# Side-chain swaps in an antibody Fv against a Nitrospirota plasmid stabilization protein

The starting design is an antibody Fv modelled against a plasmid stabilization protein from unclassified Nitrospirota.

Starting design: VH: DVQLQESGPSLVKPSQTLSLTCSVTGDSITKGKWSWIRKFPGNRLEYMGYVIYERLTIYNPSLKSRISITRDTSKNQYYLDLNSVTTEDTATYYCANGAGRYWGQGTLVTVSA VL: DIVLTQSPATLSVTPGNSVSLSCRASQSLSYPLHWYQQKSHESPRLLIKAASTLLSGIPSRFSGSGSGTDFTLSINSVETEDFGMYFCQQTNFTPFTFGGGTKLEIK

Target: MGGLSPYRLTYSQVCRSLIKKLHSKIKPALKNEIERLSATPFLGKPLIEEFEGFHSLPYRRYRIIYRVNNQEKVVEIHFVGHRKDFYEDFRKLLKGGFK

Computed backbone of the complex, before any changes:
């Protein structure tokens, strides 16, 4: 256990939509992987450059981008994408041009 | 090379809004992230927040109800507004690129009646 | 918030000797732990990024190490230009936080 008060999880609107579109065999396992962040927010790898402050949690060929708000004890799940494209797709999202 | 320069008032009265401008030369503020940091008397540094591109602004939660960071890309400037200041907001304010490689010279803002 | 505790608060050293500055985090961190130097009347200067990556233009006598909760900035053979304040910063979790600083001064 990562402490007496584990982190609360929040999901962005975009992230909720992307998860809903995942294959039924993938969705539950990916959600279980994300839920591990409640106790171990350090689990994912830190992102660099313009995305410093964000982390990437791997699950098979997917990557989950999240940020830890330590003051509010919240892990904010921002994006899920394919490992080959997630960096550029997240950049596009932040520029307002995703999809 | 990239240069940042803070500008704005050096004295602000309590309860007013502190407004600062960061002017950037040598790079475009549409790329990367751009930050405000302040240094209190006694050498304590506080990361106030930053803006990434045009869409994402991240604030220190302790300031969230009072802080605004905005940009004007046509002037290559970004701004800090801090509302409802008190004497505890007296500090040297720095603008910096988010990677921390380039910093302005800093501007001392005193909050007093 | 993640608290970064720097020790000692002041470190007196004779030029030519080597020193180590400590930064301890209130919880385990990954490699986004950075070191800054700030001399009197100057802005902070980034020395080391990601615990151990020395920035271009920074003398090789500076090095960083550490992981988890314990991080170290080492200066091999201190020169007179090295005196000033040193701050660590974490950018793992928001809000990003700085340590309280170590003043490096001439003995």
């Amino acid at each position: 256990m990562g402490g007496l008060s584990p982190y609360r999880l929040t999901y962005s609107q975009v992230c909720r939509s992307l998860i809903k579109k995942l294959h039924s065999k993938i969705k539950p396992a990916l959600k279980n992987e994300i839920e591990r962040l409640s106790a171990t927010p350090f689990l994912g790898k830190p992102l660099i450059e313009e995305f410093e402050g964000f982390h990437s949690l791997p699950y098979r060929r997917y990557r989950i981008i999240y940020r830890v708000n330590n003051q509010e004890k919240v892990v904010e799940i921002h994006f899920v994408g394919h490992r080959k494209d997630f960096y550029e797709d997240f950049r596009k999202l932040l520029k307002g041009g995703f999809k | 090379d990239v240069q940042l320069q803070e500008s704005g008032p050096s004295l602000v009265k309590p309860s007013q809004t502190l407004s600062l401008t960061c002017s950037v030369t040598g790079d475009s503020i549409t790329k990367g992230k751009w930050s405000w940091i302040r240094k209190f008397p006694g050498n304590r540094l506080e990361y106030m927040g930053y803006v990434i591109y045009e869409r994402l602004t991240i604030y220190n939660p302790s300031l969230k109800s009072r802080i605004s960071i905005t940009r004007d890309t046509s002037k290559n400037q970004y701004y800090l507004d801090l509302n409802s200041v008190t004497t505890e907001d007296t500090a040297t304010y720095y603008c910096a690129n988010g990677a921390g490689r380039y910093w302005g010279q800093g501007t001392l803002v005193t909050v007093s009646a | 918030d993640i608290v970064l505790t720097q020790s000692p608060a002041t470190l007196s050293v004779t030029p030519g000797n080597s020193v180590s500055l400590s930064c301890r985090a209130s919880q385990s961190l990954s490699y986004p732990l950075h070191w800054y130097q700030q001399k009197s009347h100057e802005s902070p200067r980034l020395l080391i990024k990601a615990a151990s990556t020395l920035l271009s233009g920074i003398p090789s006598r500076f090095s960083g190490s550490g992981s988890g909760t314990d991080f170290t900035l080492s200066i091999n053979s201190v020169e007179t230009e090295d005196f000033g304040m040193y701050f660590c910063q974490q950018t793992n979790f928001t809000p990003f936080t700085f340590g309280g600083g170590t003043k490096l001064e001439i003995k």

All structures and outcomes here are computed from models of the interface, and none is measured. Numbering is sequential along each chain; binder residues are marked VH or VL, and unmarked residues belong to the target.

In CDR-H2, VH Tyr53 hydrogen-bonds to Glu50 and lies against the helical residues Arg91, Leu94 and Lys95, while VH Leu56 meets Phe54 and Leu94. VL His34 and VL Thr91 hydrogen-bond to Glu52 in an acidic loop, and CDR-L1 covers Pro46. In CDR-L3, VL Thr94 hydrogen-bonds to Arg67 and pairs its backbone with Val68 and Asn70. Each variant is compared with the parent, the best design so far.

## 1. VL p.His34Arg

The CDR-L1 swap VL p.His34Arg leaves predicted affinity about the same. A hydrogen bond to Glu52 becomes a salt bridge, whose benefit may be offset by the cost of drawing a charged group out of water. The starting design remains the parent.

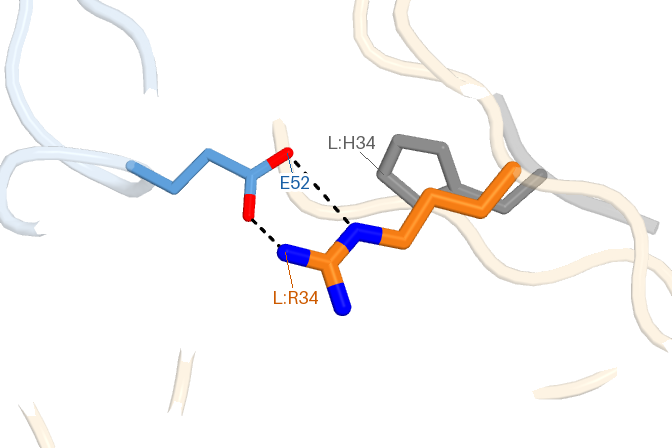
VL p.His34Arg beside Glu52, with the old side chain gray, the new one orange and the target blue. Dashes in these pictures mark polar contacts in a single prediction; the discussion ignores those that don't recur across predictions.

## 2. VH p.Lys31Asn + VL p.Phe93Tyr

Together, VH p.Lys31Asn + VL p.Phe93Tyr are predicted to strengthen binding. Neither side chain at VH 31, in CDR-H1, holds a steady target contact. In CDR-L3, VL Tyr93 keeps the aromatic packing against Phe42 and His55 but loses Val68. These contacts do not explain the gain, and neither swap can be credited alone. Both are carried forward.

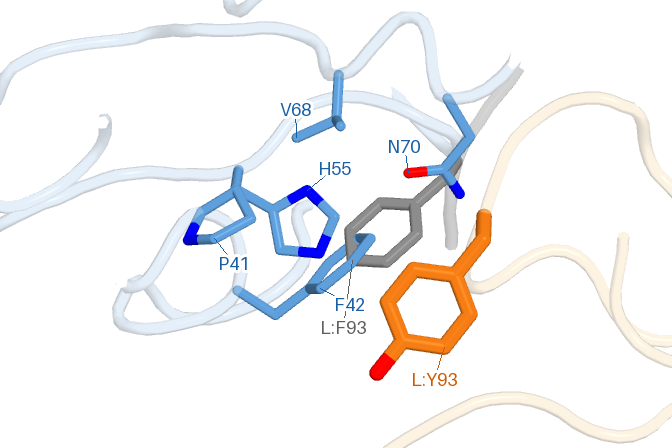
VL p.Phe93Tyr with target Phe42, His55 and Val68.

## 3. VL p.Thr91Arg + VL p.Tyr93Pro

Computed binding goes down with VL p.Thr91Arg + VL p.Tyr93Pro, both in CDR-L3. The arginine adds a salt bridge to Glu52, but VL His34 loses its hydrogen bond there, and the proline retains Phe42 without His55. Competition for the carboxylate or removal of the aromatic ring could be responsible. The pair is dropped.

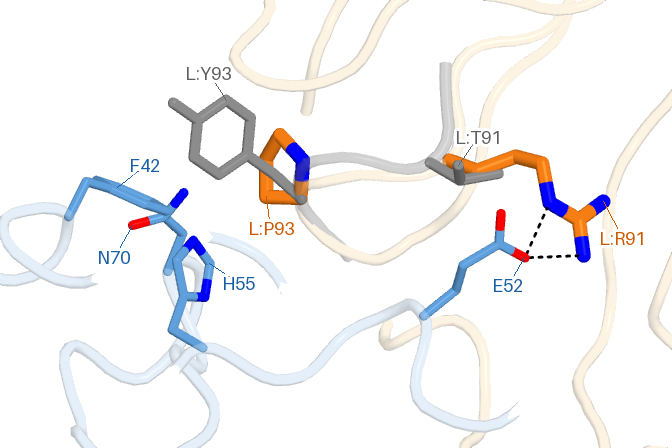
VL p.Thr91Arg + VL p.Tyr93Pro with target Phe42, Glu52 and His55.

## 4. VH p.Arg55Thr

With VH p.Arg55Thr in CDR-H2, predicted affinity rises. Threonine gives up contact with Gly96, keeps the packing and backbone pairing with Leu94, and adds a hydrogen bond to that residue's backbone. Neighbouring VH Glu54 now rests against Lys95. A short hydroxyl side chain probably suits this helix end better than a long cation near basic residues. This variant becomes the parent.

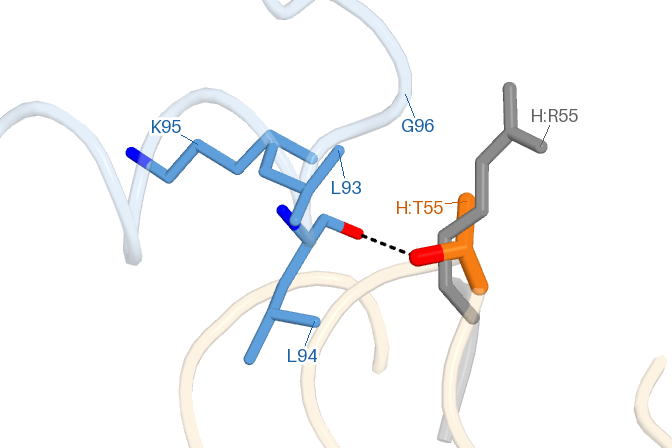
VH p.Arg55Thr with target Leu93, Leu94, Lys95 and Gly96.

## 5. VH p.Lys33Arg + VH p.Ile58Thr

The modelled interaction hardly changes with VH p.Lys33Arg + VH p.Ile58Thr. In CDR-H1, the lysine only grazes the acidic loop, whereas arginine forms a salt bridge with Glu52 and bonds to its backbone. In CDR-H2, VH Thr58 trades packing against Arg67 for a hydrogen bond. Arg67 also gains a bond to VH Tyr50 and loses one to VL Thr94, so the changes may cancel. The parent stands.

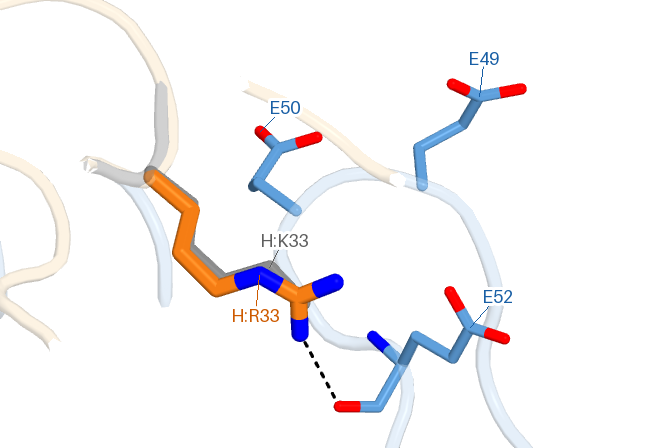
VH p.Lys33Arg with target Glu49, Glu50 and Glu52.

## 6. VL p.His34Tyr

VL p.His34Tyr is predicted to weaken binding and is not kept. Tyrosine preserves both the hydrogen bond and the packing with Glu52, but VL Thr94 loses its backbone pairing with Val68 and Asn70. The larger rigid ring may be accommodated at the expense of CDR-L3's fit.

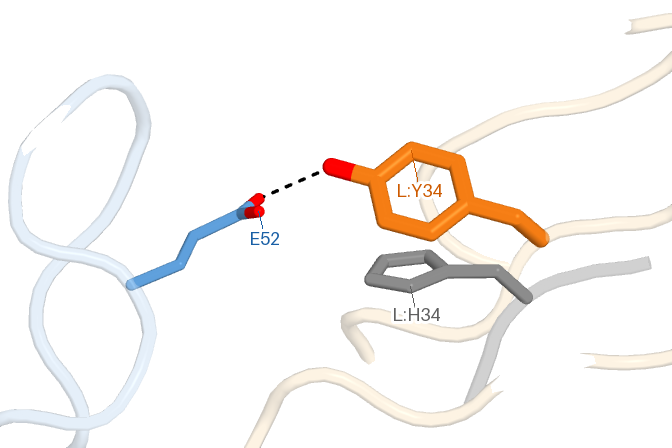
VL p.His34Tyr beside target Glu52.

## 7. VL p.Asn92Gln

Computed binding holds roughly level after VL p.Asn92Gln in CDR-L3. The longer amide touches Pro46 instead of Phe42. VL Phe96 gains contact with Glu52 while VL Thr94 loses its backbone bond to Val68, suggesting rearrangement without net benefit. The parent is retained.

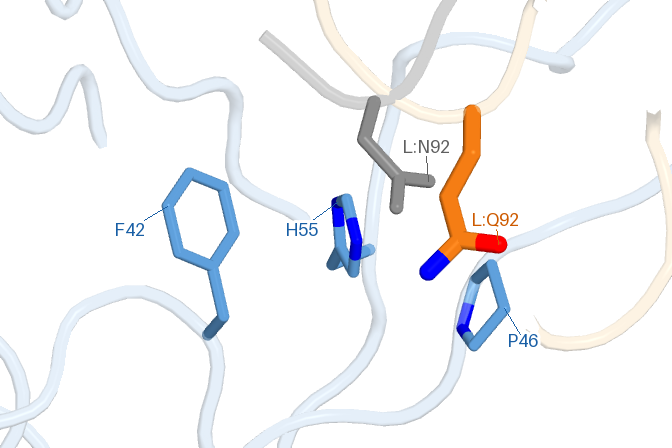
VL p.Asn92Gln with target Phe42, Pro46 and His55.

## 8. VH p.Tyr53Glu + VH p.Ile58Leu

Predicted affinity falls sharply with VH p.Tyr53Glu + VH p.Ile58Leu. In the parent, VH Tyr53 hydrogen-bonds to Glu50 and Arg91 and nestles among them, Phe51, Leu94 and Lys95. Glutamate keeps only Leu94, VH Leu58 scarcely reaches Arg67, and the pose shifts. Losing a ring that spans loop and helix is a plausible cause, although the leucine may contribute. Both swaps are discarded.

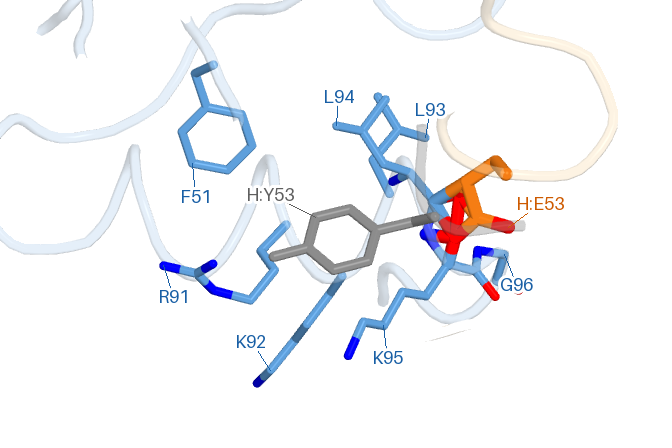
VH p.Tyr53Glu with target Phe51, Arg91, Leu94 and Lys95.

## 9. VH p.Ile58Tyr

The modelled interaction gets weaker with VH p.Ile58Tyr. Isoleucine sits against Arg67, which tyrosine merely brushes, and Gln71 loses hydrogen bonds to VH Ser62 and VL Asp1. A new bond from VH Tyr50 to Arg67 does not compensate. The site appears to suit a compact side chain, and isoleucine stays.

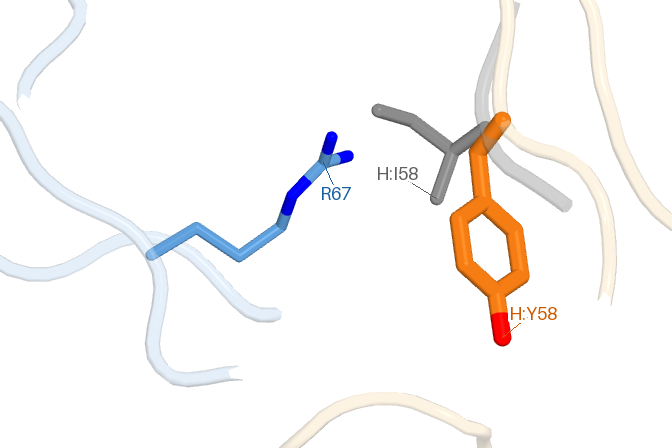
VH p.Ile58Tyr beside target Arg67.

## 10. VL p.Pro32Ile

VL p.Pro32Ile, in CDR-L1, makes little difference to predicted affinity. Proline has no persistent contact in the parent, while isoleucine reaches Pro46. VH Lys33 and VL Lys49 gain salt bridges to Glu52, perhaps balanced by VH Ile52 leaving Phe51 and VL Asp1 losing its bond to Gln71. The swap is not adopted.

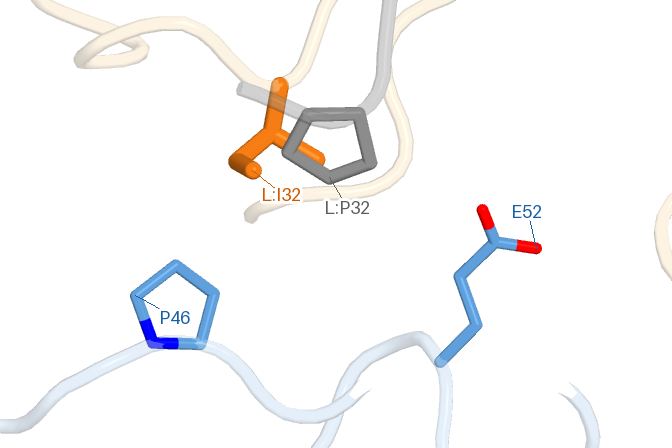
VL p.Pro32Ile with target Pro46 and Glu52.

## 11. VH p.Ile58Leu + VL p.Thr94Ser

The combination VH p.Ile58Leu + VL p.Thr94Ser is predicted to weaken binding. Leucine keeps Arg67 and adds Gly53. Serine, however, only skims Asn70, losing the threonine's contacts from Arg67 to Asn70, and VH Thr55 comes away from Leu94. Disruption of both backbone pairings probably explains the decline, but the two swaps' shares are unresolved. Neither is kept.

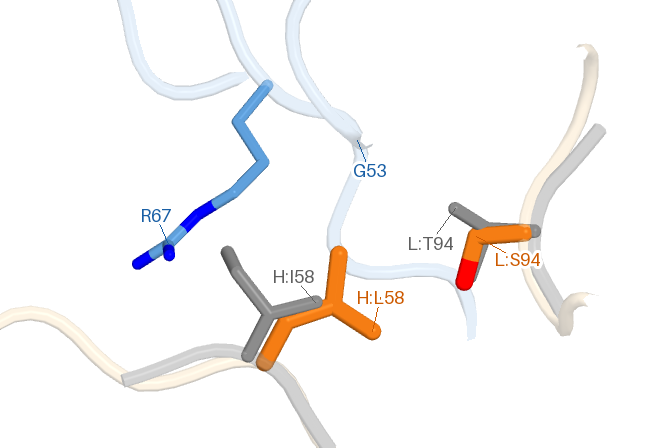
VH p.Ile58Leu + VL p.Thr94Ser near target Gly53 and Arg67, with the old binder laid onto the new pose.

## 12. VH p.Thr55Val + VL p.Thr94Ser

With VH p.Thr55Val + VL p.Thr94Ser, computed binding is essentially unchanged, and the parent stands. Valine lacks the hydroxyl bond to Leu94 but keeps the packing and backbone pairing, so compact shape may matter more than the hydroxyl at VH 55. Serine loses packing yet this time retains the bonds to Arg67, Val68 and Asn70. Its tolerance here suggests that the leucine, alone or with serine, underlies the loss in variant 11.

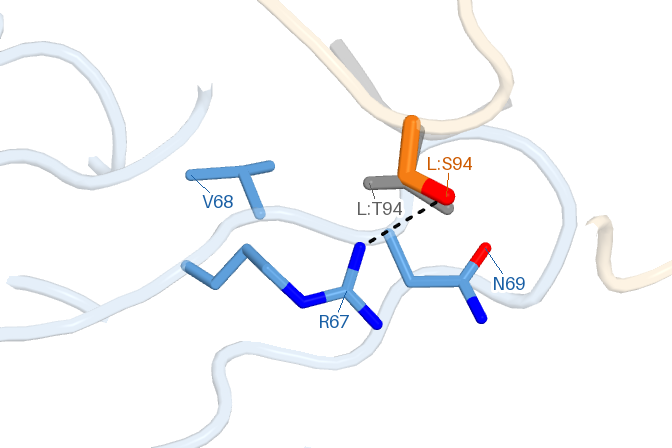
VL p.Thr94Ser with target Arg67, Val68 and Asn69.

## 13. VH p.Gly32Arg + VL p.Asn92Lys

The modelled interaction gets much weaker with VH p.Gly32Arg + VL p.Asn92Lys. In CDR-H1, arginine finds no stable partner where glycine lightly touches Glu50, and the lysine reduces packing against Phe42 to a glancing contact. VH Tyr53 also loses its packing against Glu50. Both long cations may disturb their loops without reaching an acidic group. The pair is rejected.

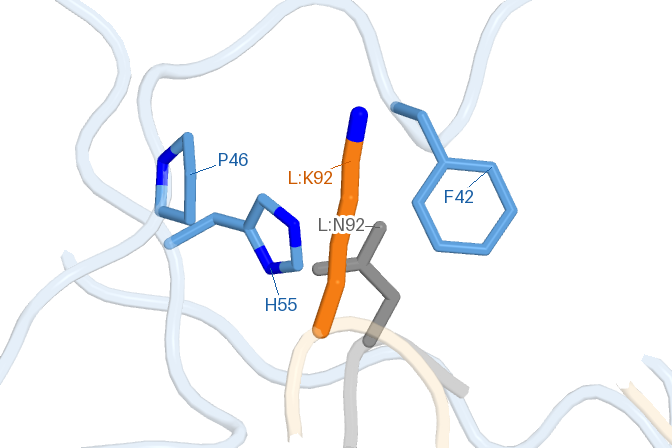
VL p.Asn92Lys with target Phe42, Pro46 and His55.

## 14. VH p.Tyr53Glu + VL p.Tyr93Val

For VH p.Tyr53Glu + VL p.Tyr93Val, predicted affinity falls. Valine preserves the parent's contacts with Phe42, Val68 and Asn70. Glutamate forms salt bridges with Arg91 and Lys95, but loses Phe51 and brings its negative charge close to Glu50. Repulsion and lost aromatic packing may outweigh the new ion pairs, though an effect of valine cannot be excluded. The parent is retained.

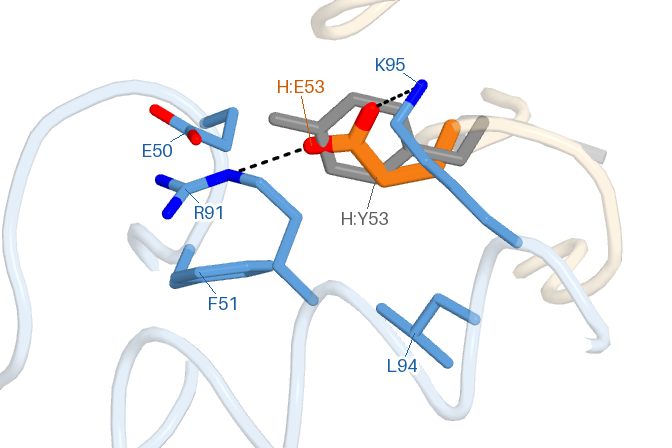
VH p.Tyr53Glu with target Glu50, Phe51, Arg91, Leu94 and Lys95.

## 15. VL p.Pro32Glu + VL p.Lys49Gly

Computed binding goes down steeply with VL p.Pro32Glu + VL p.Lys49Gly. A carboxylate now lies near Glu52 where proline makes no steady contact, and the framework salt bridge from VL Lys49 to Glu49 disappears. Both swaps make the surface facing the acidic loop more negative, which likely accounts for the loss. Neither goes forward.

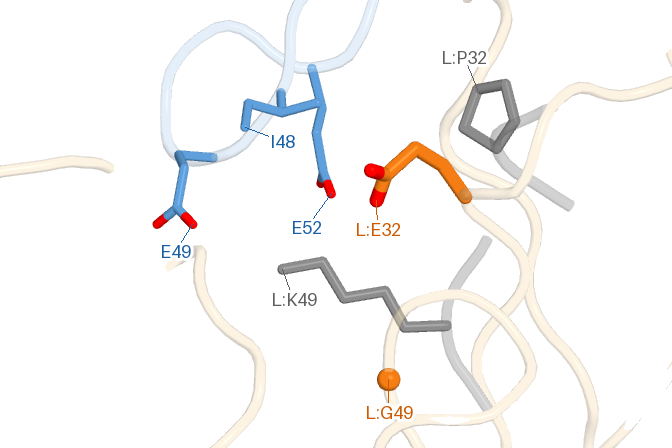
VL p.Pro32Glu + VL p.Lys49Gly with target Ile48, Glu49 and Glu52.

## 16. VL p.His34Asn

Predicted affinity stays about level with VL p.His34Asn. Asparagine keeps the hydrogen bond to Glu52 without the packing, and VL Lys49 gains a salt bridge to the same residue. The position seems to accept several hydrogen-bond donors, though tyrosine's large ring fits less well. Histidine remains.

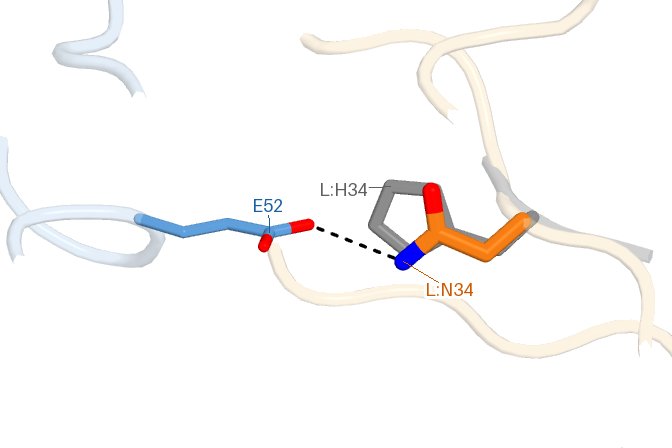
VL p.His34Asn beside target Glu52.

## 17. VH p.Ile52Leu

The modelled interaction gets stronger with VH p.Ile52Leu in CDR-H2, and the swap is kept. Both isomers lie against Glu50, Phe51 and Leu94. Arg67 gains a hydrogen bond to VH Tyr50 and loses packing with VL Thr94. Moving the branch away from the backbone may improve the fit, but the contacts alone do not establish why.

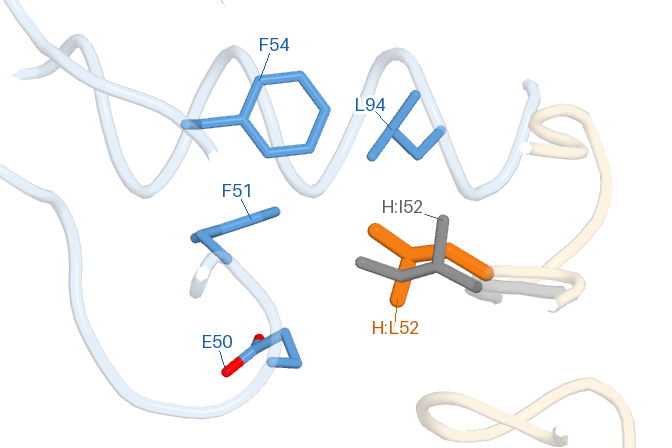
VH p.Ile52Leu with target Glu50, Phe51, Phe54 and Leu94.

## The final design and the target's preferences

Variant 17 is the best design overall. It carries VH p.Lys31Asn + VH p.Ile52Leu + VH p.Arg55Thr + VL p.Phe93Tyr, its interface is confidently modelled, and its predicted binding is far stronger than at the start.

Final design: VH: DVQLQESGPSLVKPSQTLSLTCSVTGDSITNGKWSWIRKFPGNRLEYMGYVLYETLTIYNPSLKSRISITRDTSKNQYYLDLNSVTTEDTATYYCANGAGRYWGQGTLVTVSA VL: DIVLTQSPATLSVTPGNSVSLSCRASQSLSYPLHWYQQKSHESPRLLIKAASTLLSGIPSRFSGSGSGTDFTLSINSVETEDFGMYFCQQTNYTPFTFGGGTKLEIK

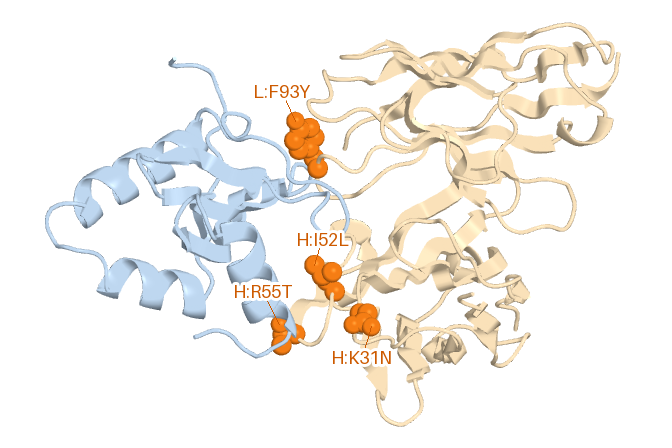
The whole final complex, with the target pale blue, the binder pale orange and side chains that differ from the start as orange spheres.

The predictions favor a CDR-H2 that spans the target's acidic loop and the helix around Leu94. This means leucine at VH 52, tyrosine at VH 53 for packing and hydrogen bonds, and a compact threonine or valine at VH 55, with isoleucine at VH 58 against Arg67. In CDR-L3, they favor threonine or serine at VL 94 with its backbone paired to Val68 and Asn70. Tyrosine at VL 93 covers Phe42 and His55, although its separate contribution is untested. Facing the acidic loop, the favored surface offers a hydrogen-bond donor at VL 34 for Glu52 and retains VL Lys49 opposite Glu49.

The models argue against tyrosine at VL 34 or VH 58. On the less direct evidence of paired swaps, they also disfavor glutamate at VH 53 or VL 32, leucine at VH 58, proline at VL 93, and long cations at VH 32, VL 91 or VL 92. Extra salt bridges to Glu52 bring no clear predicted gain, so the predictions favor close-fitting, uncharged swaps that preserve the backbone hydrogen bonds to Leu94, Val68 and Asn70.